Researcher: What are the two starting sequences, and how does the binder sit on its target? The target is an antitoxin component of a toxin-antitoxin system, a ribbon-helix-helix domain protein from Ruminococcus: MKKFTAYDIEWDVEIDEVYEIFSKMTAHNAAEVLTISEKEYSAMGINEKHELIRDRIHHNRISASDIADLPETVEIPAEFGIVSEKDNMEDVTDWLSDKYGYCINGYKVKEM
The binder is a nanobody, numbered sequentially along the chain shown: EVQLVESGGGLVQAGGSLRLSCVASGITRKLYFMAWYRQPPGNERDWVATIKYDGADYADSVKGRFTVSRDNAKNTLYLQMNSLEPEDTATYYCWDIIKQIWGQGTLVTVSS

Structure prediction before any mutation:
Amino acid sequence: MKKFTAYDIEWDVEIDEVYEIFSKMTAHNAAEVLTISEKEYSAMGINEKHELIRDRIHHNRISASDIADLPETVEIPAEFGIVSEKDNMEDVTDWLSDKYGYCINGYKVKEM
Amino acid sequence: EVQLVESGGGLVQAGGSLRLSCVASGITRKLYFMAWYRQPPGNERDWVATIKYDGADYADSVKGRFTVSRDNAKNTLYLQMNSLEPEDTATYYCWDIIKQIWGQGTLVTVSS
Repeated sequence: MKKFTAYDIEWDVEIDEVYEIFSKMTAHNAAEVLTISEKEYSAMGINEKHELIRDRIHHNRISASDIADLPETVEIPAEFGIVSEKDNMEDVTDWLSDKYGYCINGYKVKEM
Repeated sequence: EVQLVESGGGLVQAGGSLRLSCVASGITRKLYFMAWYRQPPGNERDWVATIKYDGADYADSVKGRFTVSRDNAKNTLYLQMNSLEPEDTATYYCWDIIKQIWGQGTLVTVSS
């Protein structure tokens, strides 16, 4: 039976979700992820922290999908009956979004 | 089930080398924003190194002696420890900054 993988998944992660994830980290971990000293980060107000987060995303120093702990690649369950990369993937897309809790802007499919 | 499992610890003489491994089962994102910590006997856990997109950050005490790396195909994070000193004696832990989970630890003992 042929097996297929969804890869290069582009997740639609709202910026407010990213802010919330950082707000739950320790100052040490957030500062390390954002490439800033813990002392400087801890001294920032919330608006400054949000600006820093947006800056790091814009310059590709972090990605919203990695911060949200989302996969780039997922094996497609055989139950979907996919036999070609050109099959309709609407059910797979819905399943991915339901499983991980985020909308998807796009992805590619390849045979394993 | 998501799990971090460290291995490679043991007894080594001062000046020696060890390579630690952390297998990240169930983590499907690329292994960035992962860290090594160590807990010397009777002390708190100390940060050792963090791997990020553009390289790694190291604690001053290990710079130039320790190197973190990753192998996405094996879903494994490594810590190469060279020029080991008795002060490096500790239980070494893998930490996923995003999922906020610890591994179980692997003991490194450096004899003088």

Modeller: The nanobody lays all three CDRs on one patch of the target. In CDR1, R29 forms a salt bridge with the target's D69, K30 forms one with E72, and F33 packs on V33 and I62. In CDR2, K52 bonds with E32 and T35, while Y53 reaches R61, I62, S63 and D66. In CDR3, I97 packs on M25, N29 and V33, I98 on I67 and D69, and K99 pairs with D69. So the target offers acidic residues around a small nonpolar centre. One oddity is the binder's D57, which sits close to E32, a residue of the same charge.

Researcher: How firm is all this?

Modeller: Structures and binding effects alike are computed here; none has been measured. The starting design is the current lead until a substitution is predicted to beat it.

Researcher: Let's begin in CDR3. Does I97T, a polar side chain for a nonpolar one, give the target a stronger partner than the current lead?

Modeller: No, a much weaker one is predicted, so I97 stays. I97 packs on the target's M25, N29 and V33; T97 keeps N29 and V33 but loses M25. T50 and Q100 pick up hydrogen bonds to E32 and N29, yet these don't rescue the design. A likely reason is that threonine is smaller and more polar, so it offers less nonpolar surface.

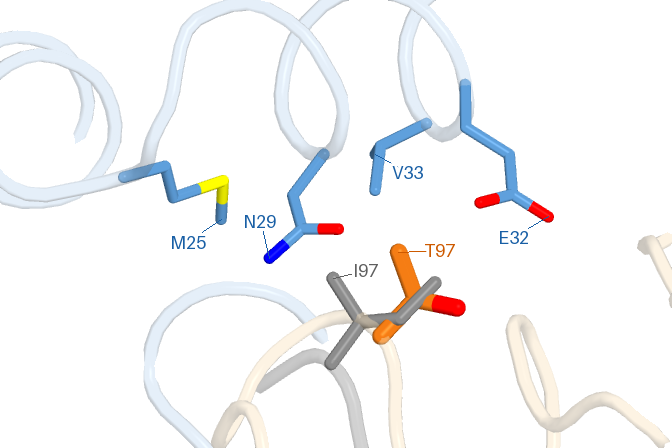
I97T, with the old side chain in gray, the new one in orange and the target's M25, N29, E32 and V33 in blue. The close-ups each come from a single predicted structure, whose polar contacts are dashed; only those that persist from model to model count as bonds in the text.

Researcher: Would D54F, in CDR2, tighten or loosen the grip on the target?

Modeller: Loosen it, according to the model, and the current lead is unchanged. D54 makes only marginal contact with the target's R61, whereas F54 packs on it. More contact doesn't mean better predicted binding here. Perhaps the loss of a negative charge near a positive arginine costs more than the added ring surface returns.

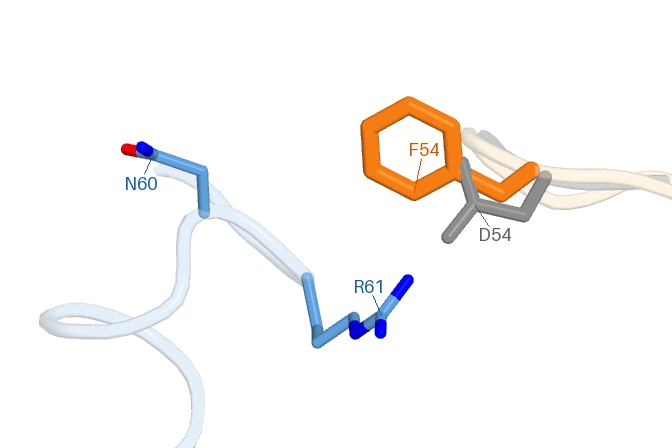
D54F beside the target's N60 and R61.

Researcher: Does F33M weaken binding? It keeps a nonpolar side chain in CDR1 but removes the aromatic ring.

Modeller: Yes, by a large predicted margin, so F33 is retained. Both F33 and M33 pack on the target's V33 and I62. Around them, K52 loses its hydrogen bond to the backbone of E32, while Y37 gains one to E32 and Y53 gains packing on N60 and S63. The site may favour a rigid aromatic ring over a flexible chain, but the contacts alone don't account for so large a drop.

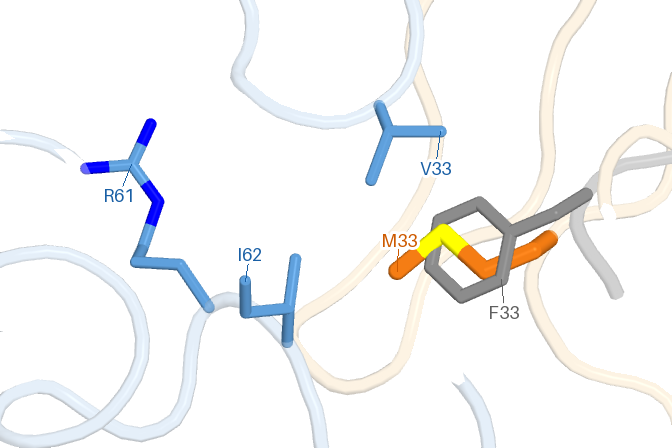
F33M beside the target's V33, R61 and I62.

Researcher: If the Y53W variant were built, would it beat the current lead at binding the target? That is one aromatic for another in CDR2.

Modeller: Probably not; it is predicted to fall far short, and Y53 remains. Y53 packs on R61 and I62, and its side chain hydrogen-bonds to S63, to the backbone of S63 and to D66. W53 keeps only the packing on R61. The bulkier tryptophan lacks tyrosine's hydroxyl, which probably matters beside such polar neighbours.

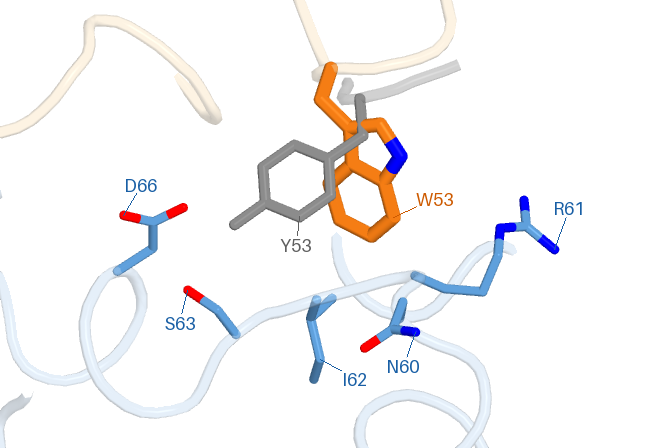
Y53W beside the target's N60, R61, I62, S63 and D66.

Researcher: Then what about Y53F, which keeps the ring and removes only the hydroxyl? Is it a stronger partner for the target?

Modeller: No, a weaker one by prediction, though the loss isn't as large as with tryptophan. The current lead stands. F53 loses the hydrogen bonds to S63 and D66 and merely grazes N60 and R61. T50 gains a hydrogen bond to E32, and I97 no longer packs on V33. The result suggests that the hydroxyl earns its place, since the ring by itself doesn't hold the contacts.

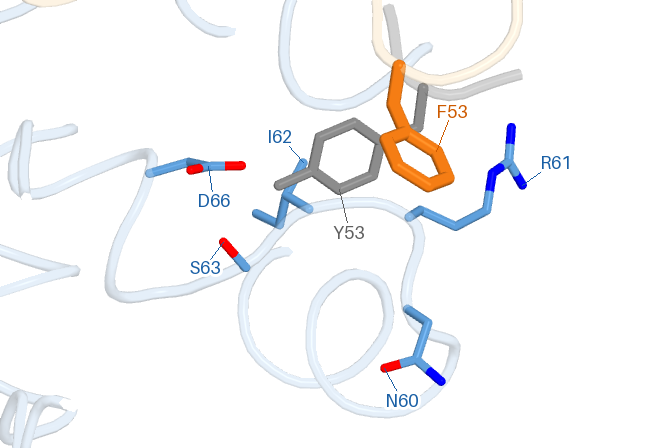
Y53F beside the target's N60, R61, I62, S63 and D66.

Researcher: Back to CDR1. Would R29I, which trades a positive charge for a nonpolar side chain, tighten or loosen the grip?

Modeller: Loosen it, and by a lot, in the prediction; R29 is kept. R29 packs on the target's D69 and forms a salt bridge with it. For I29 the model doesn't settle on a trustworthy placement, so there are no new contacts to interpret. Isoleucine can't pair with an acidic residue, and that is the likeliest cause.

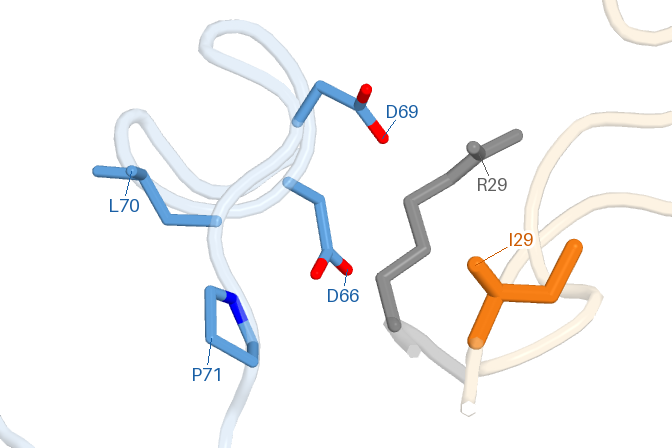
R29I laid onto the earlier design's pose, beside the target's D66, D69, L70 and P71.

Researcher: Does F33W weaken binding? This time the aromatic character is kept and the side chain grows.

Modeller: Yes, strongly, in the model's estimate, and the lead doesn't change. W33 still packs on V33 and I62, as F33 does. Nearby, though, K52 loses its hydrogen bonds to T35 and to the backbone of E32. T28 and R29 gain contacts with D69, and R29 also packs on D66, without making up the difference. Tryptophan may simply be too large here, displacing its neighbours.

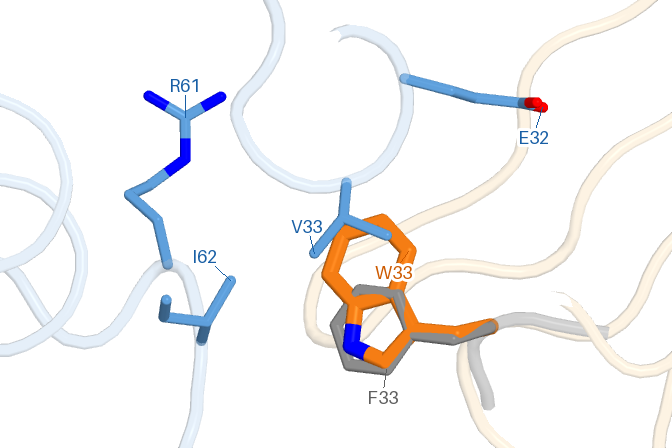
F33W beside the target's E32, V33, R61 and I62.

Researcher: Suppose K52T were built, with a short neutral side chain in CDR2. Would it beat the current lead?

Modeller: Probably not; a large loss is predicted, so K52 stays. K52 has a salt bridge with the target's E32, a hydrogen bond to that residue's backbone and another to T35. T52 is left with slight contact with E32. T50 gains a hydrogen bond to E32, but that is poor compensation. Threonine has neither the charge nor the length of lysine, which fits the result.

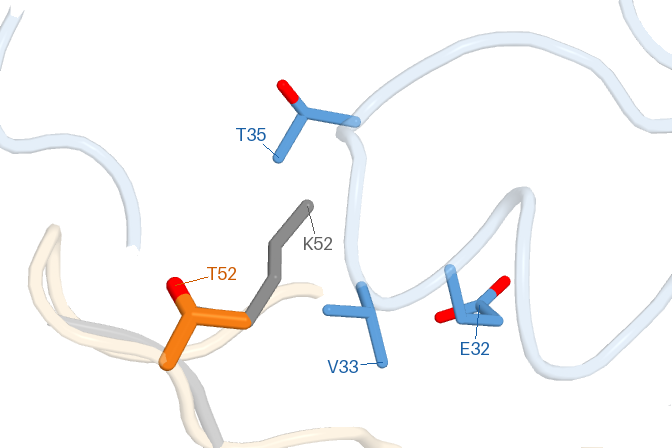
K52T beside the target's E32, V33 and T35.

Researcher: Returning to position 53, does Y53D make a stronger partner for the target?

Modeller: No, a far weaker one is expected, and Y53 is kept. D53 gives up the packing on I62 and the hydrogen bonds to S63 and D66, leaving light contact with N60 and R61. Aspartate has no ring, and it brings a negative charge towards D66, which is also acidic. Both probably count against it.

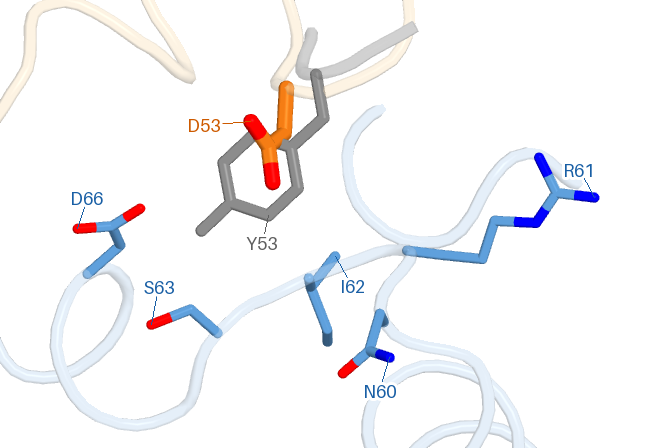
Y53D beside the target's N60, R61, I62, S63 and D66.

Researcher: Would K99Y, in CDR3, tighten or loosen the grip? It replaces a charge with an aromatic ring and a hydroxyl.

Modeller: Neither, as far as the model can tell. The two are about even, so the current lead keeps K99. K99 packs on the target's D69 and forms a salt bridge with it; Y99 packs there too and replaces the salt bridge with a hydrogen bond. T28 also gains hydrogen bonds to D69, while D57 is no longer close to E32. Tyrosine's polar hydroxyl seems able to stand in for the charge at this position.

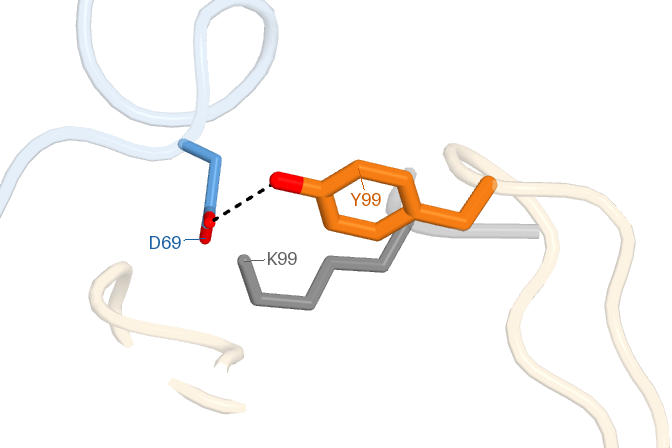
K99Y beside the target's D69.

Researcher: Does R29E weaken binding, now that the charge is reversed rather than removed?

Modeller: Yes, greatly, by prediction, and R29 remains. The arginine's salt bridge with D69 is no longer possible, and the model offers no reliable placement for the variant. Glutamate would put a negative charge near the target's acidic D66 and D69, so repulsion is a reasonable inference.

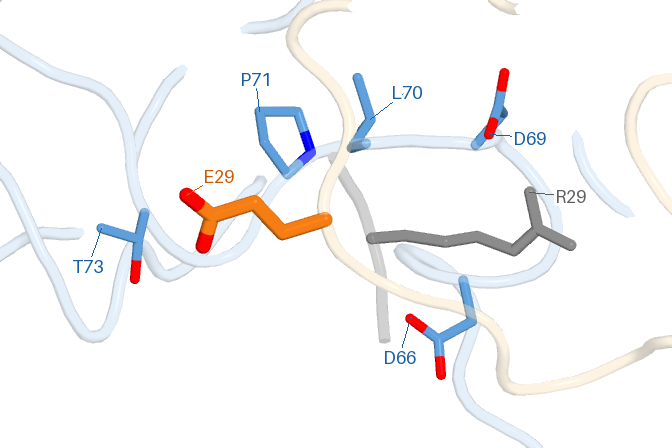
R29E laid onto the earlier design's pose, beside the target's D66, D69, L70, P71 and T73.

Researcher: If T28I were built, would it beat the current lead? It makes the start of CDR1 more nonpolar.

Modeller: Probably not; it is predicted to fall far short, and T28 stays. T28 has only slight contact with the target's P71 and E72, while I28 packs on P71. W47 and D57 lose their packing on H28 and E32. Isoleucine gives up a polar hydroxyl close to acidic residues, which may hurt, but the contacts don't really explain the size of the loss.

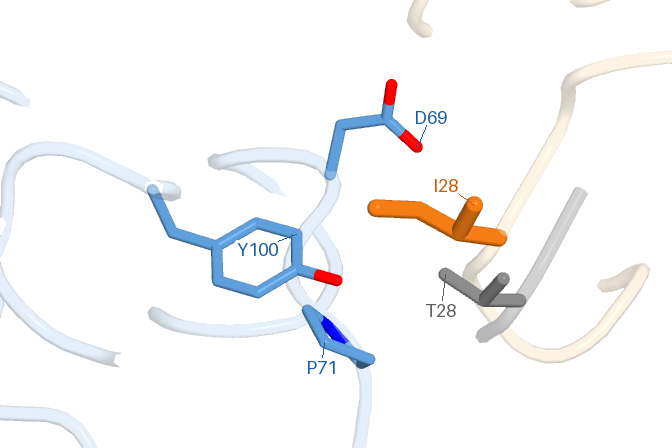
T28I beside the target's D69, P71 and Y100.

Researcher: What about R29S, small and polar but uncharged? Is it a stronger partner than the current lead?

Modeller: No, a much weaker one in the prediction, so the arginine is kept again. As with isoleucine and glutamate, the salt bridge with D69 goes and no dependable placement emerges. Serine is polar, so polarity alone doesn't appear to be enough; the positive charge looks like the missing feature.

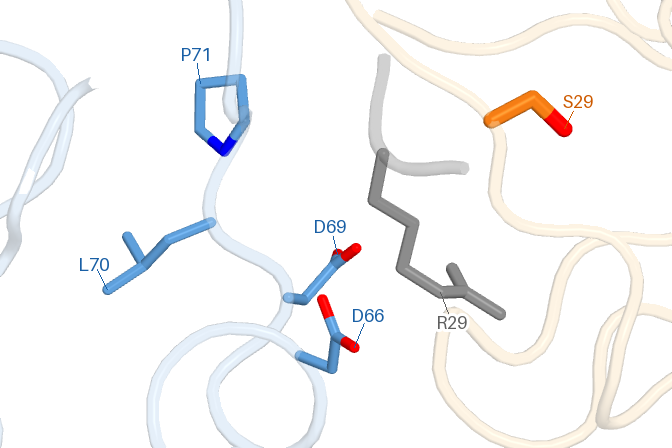
R29S in the starting background, beside the target's D66, D69, L70 and P71.

Researcher: Would Y53H tighten or loosen the grip? Histidine is both aromatic and polar.

Modeller: Loosen it, the model suggests, by a clear but not extreme margin. Y53 stays in the lead. H53 loses the packing on I62 and the hydrogen bonds to S63 and D66, and only skims N60 and R61. T50 also stops packing on E32. Histidine is smaller than tyrosine and has no hydroxyl, so it probably can't do both of tyrosine's jobs.

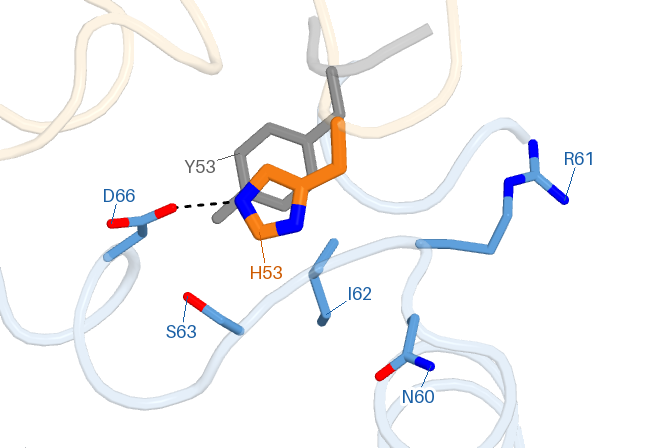
Y53H beside the target's N60, R61, I62, S63 and D66.

Researcher: Does I97M weaken binding? Here the side chain stays nonpolar but becomes longer and more flexible.

Modeller: No, it is predicted to strengthen it, so I97M becomes the current lead. I97 packs on M25, N29 and V33. M97 packs on E32 and V33, and its backbone hydrogen-bonds to N29. T28 gains hydrogen bonds to D69, and D57 no longer sits close to E32. Packing by W47 on H28 and by T50 on E32 disappears, evidently at no net cost. Methionine's longer nonpolar side chain plausibly suits this spot better than threonine's short polar one.

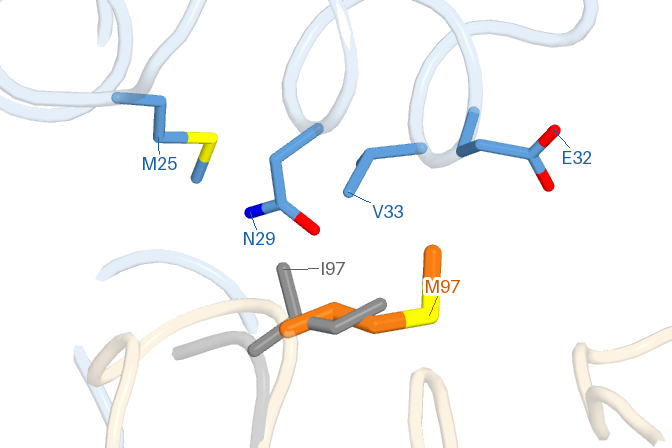
I97M beside the target's M25, N29, E32 and V33.

Researcher: With I97M carried forward, would adding F33I beat the current lead?

Modeller: Probably not; the model has it far behind, and F33 is retained. F33 packs on V33 and I62, but I33 reaches only V33. T28 loses its hydrogen bonds to D69, while Y37 and T50 gain bonds to H28 and E32, and W47 packs on E32. Isoleucine is smaller and has no aromatic ring, so it likely fills the site less well.

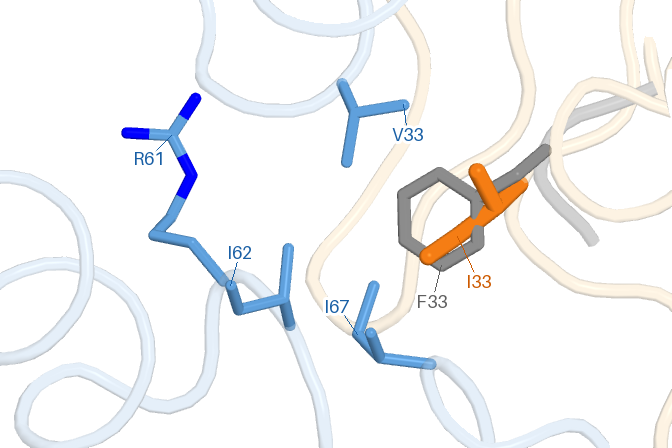
F33I beside the target's V33, R61, I62 and I67.

Researcher: Position 28 again, on the I97M background. Does T28W give the target a stronger partner?

Modeller: Yes, a stronger one by prediction, and I97M/T28W is now the current lead. T28 packs on P71 and Y100 and hydrogen-bonds to D69 through both its backbone and its side chain. W28 keeps the packing and the backbone bond but gives up the side-chain bonds. A large aromatic surface against a proline and a tyrosine may more than repay that loss.

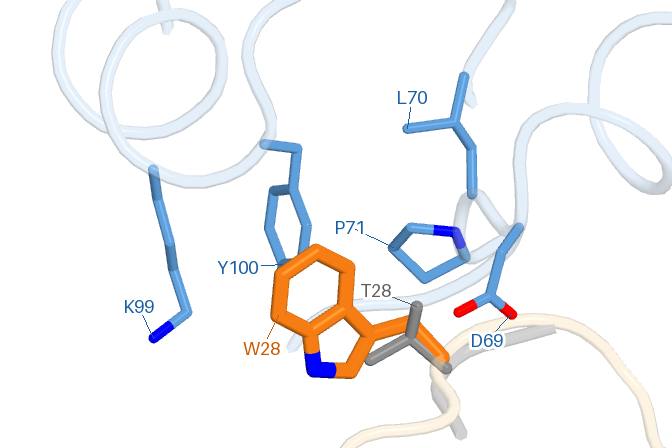
T28W beside the target's D69, L70, P71, K99 and Y100.

Researcher: Would M97Y tighten or loosen the grip of this new lead?

Modeller: Neither, likely; the two are predicted to be about even, and M97 stays. M97 packs on E32 and V33 with a backbone hydrogen bond to N29, whereas Y97 packs on N29 and E32. K52 gains a salt bridge with E32, and a hydrogen bond from W95 to N29 gives way to one from Q100. Tyrosine is also large and carries a broad ring, which may be why it holds up where threonine doesn't.

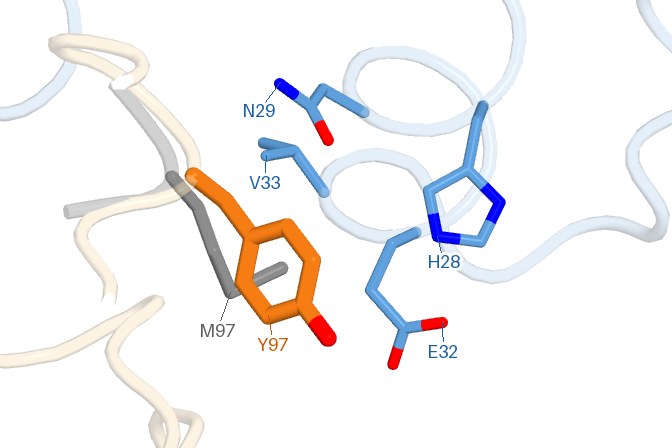
M97Y beside the target's H28, N29, E32 and V33.

Researcher: Does R29S still weaken binding in the improved background?

Modeller: Yes, severely, in the prediction, and the lead keeps R29. In this background R29 packs on D66 and D69, with a salt bridge and a backbone hydrogen bond to D69. With S29 the model again finds no placement it can stand behind. The two gains elsewhere don't appear to make up for the missing positive charge.

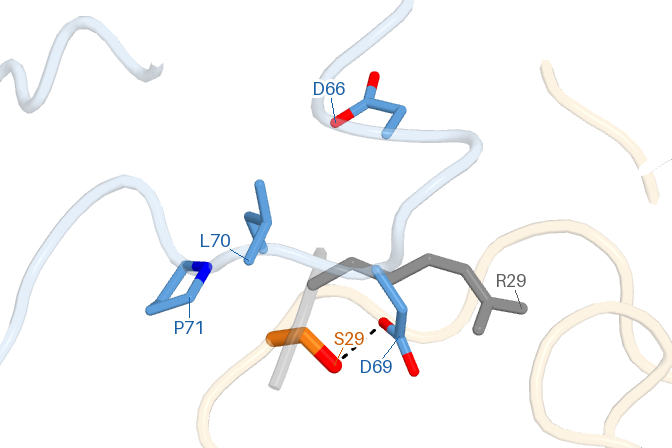
R29S in the I97M/T28W background, beside the target's D66, D69, L70 and P71.

Researcher: So which design comes out best overall?

Modeller: I97M/T28W, which is predicted to bind better than the starting design, with a confidently modelled interface. Whether it binds in reality is unknown. Its sequence is: EVQLVESGGGLVQAGGSLRLSCVASGIWRKLYFMAWYRQPPGNERDWVATIKYDGADYADSVKGRFTVSRDNAKNTLYLQMNSLEPEDTATYYCWDMIKQIWGQGTLVTVSS

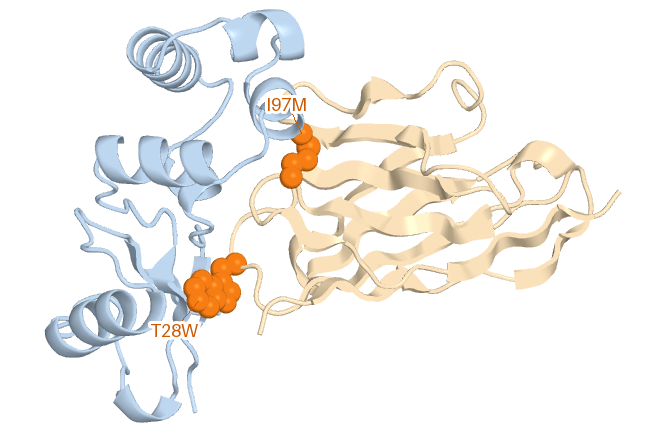
The whole final complex, with the target in pale blue, the binder in pale orange, and the side chains that differ from the start, W28 and M97, as orange spheres.

Researcher: What does this target want from a binder, then?

Modeller: The predictions favor positive charge facing its acidic residues. Position 29 is the clearest case: arginine meets D69, and isoleucine, glutamate and serine all lose heavily, serine in two backgrounds. Lysine at 52, near E32 and T35, also looks important, though threonine is its only tested replacement. At 99, lysine and tyrosine come out even, so contact with D69 seems to matter more there than charge.

Researcher: And the uncharged positions?

Modeller: At 33, keep phenylalanine against V33 and I62; methionine, tryptophan and isoleucine all fall far behind, even where the packing survives. At 53, keep tyrosine, whose ring and hydroxyl together serve R61, I62, S63 and D66; none of its four replacements matches it. At 97, the predictions favor a sizeable side chain with plenty of nonpolar surface: methionine improves on isoleucine, tyrosine equals methionine, and threonine is poor. At 28, tryptophan against P71 and Y100 is favored, while isoleucine does badly, though the two were judged in different backgrounds.

Researcher: What should a designer avoid?

Modeller: Avoid negative charge near D66 and D69, and don't trade a well-placed polar group for bulk alone. D54F gains packing on R61 and is still predicted to be worse. Don't lean on the W47 and D57 contacts either, since they vanish in weaker designs and in the improved I97M alike. K30, W95, I98 and Q100 also touch the target, at E72, N29, V33 and I67, and M25 respectively, but with no substitutions tried there, their importance remains open.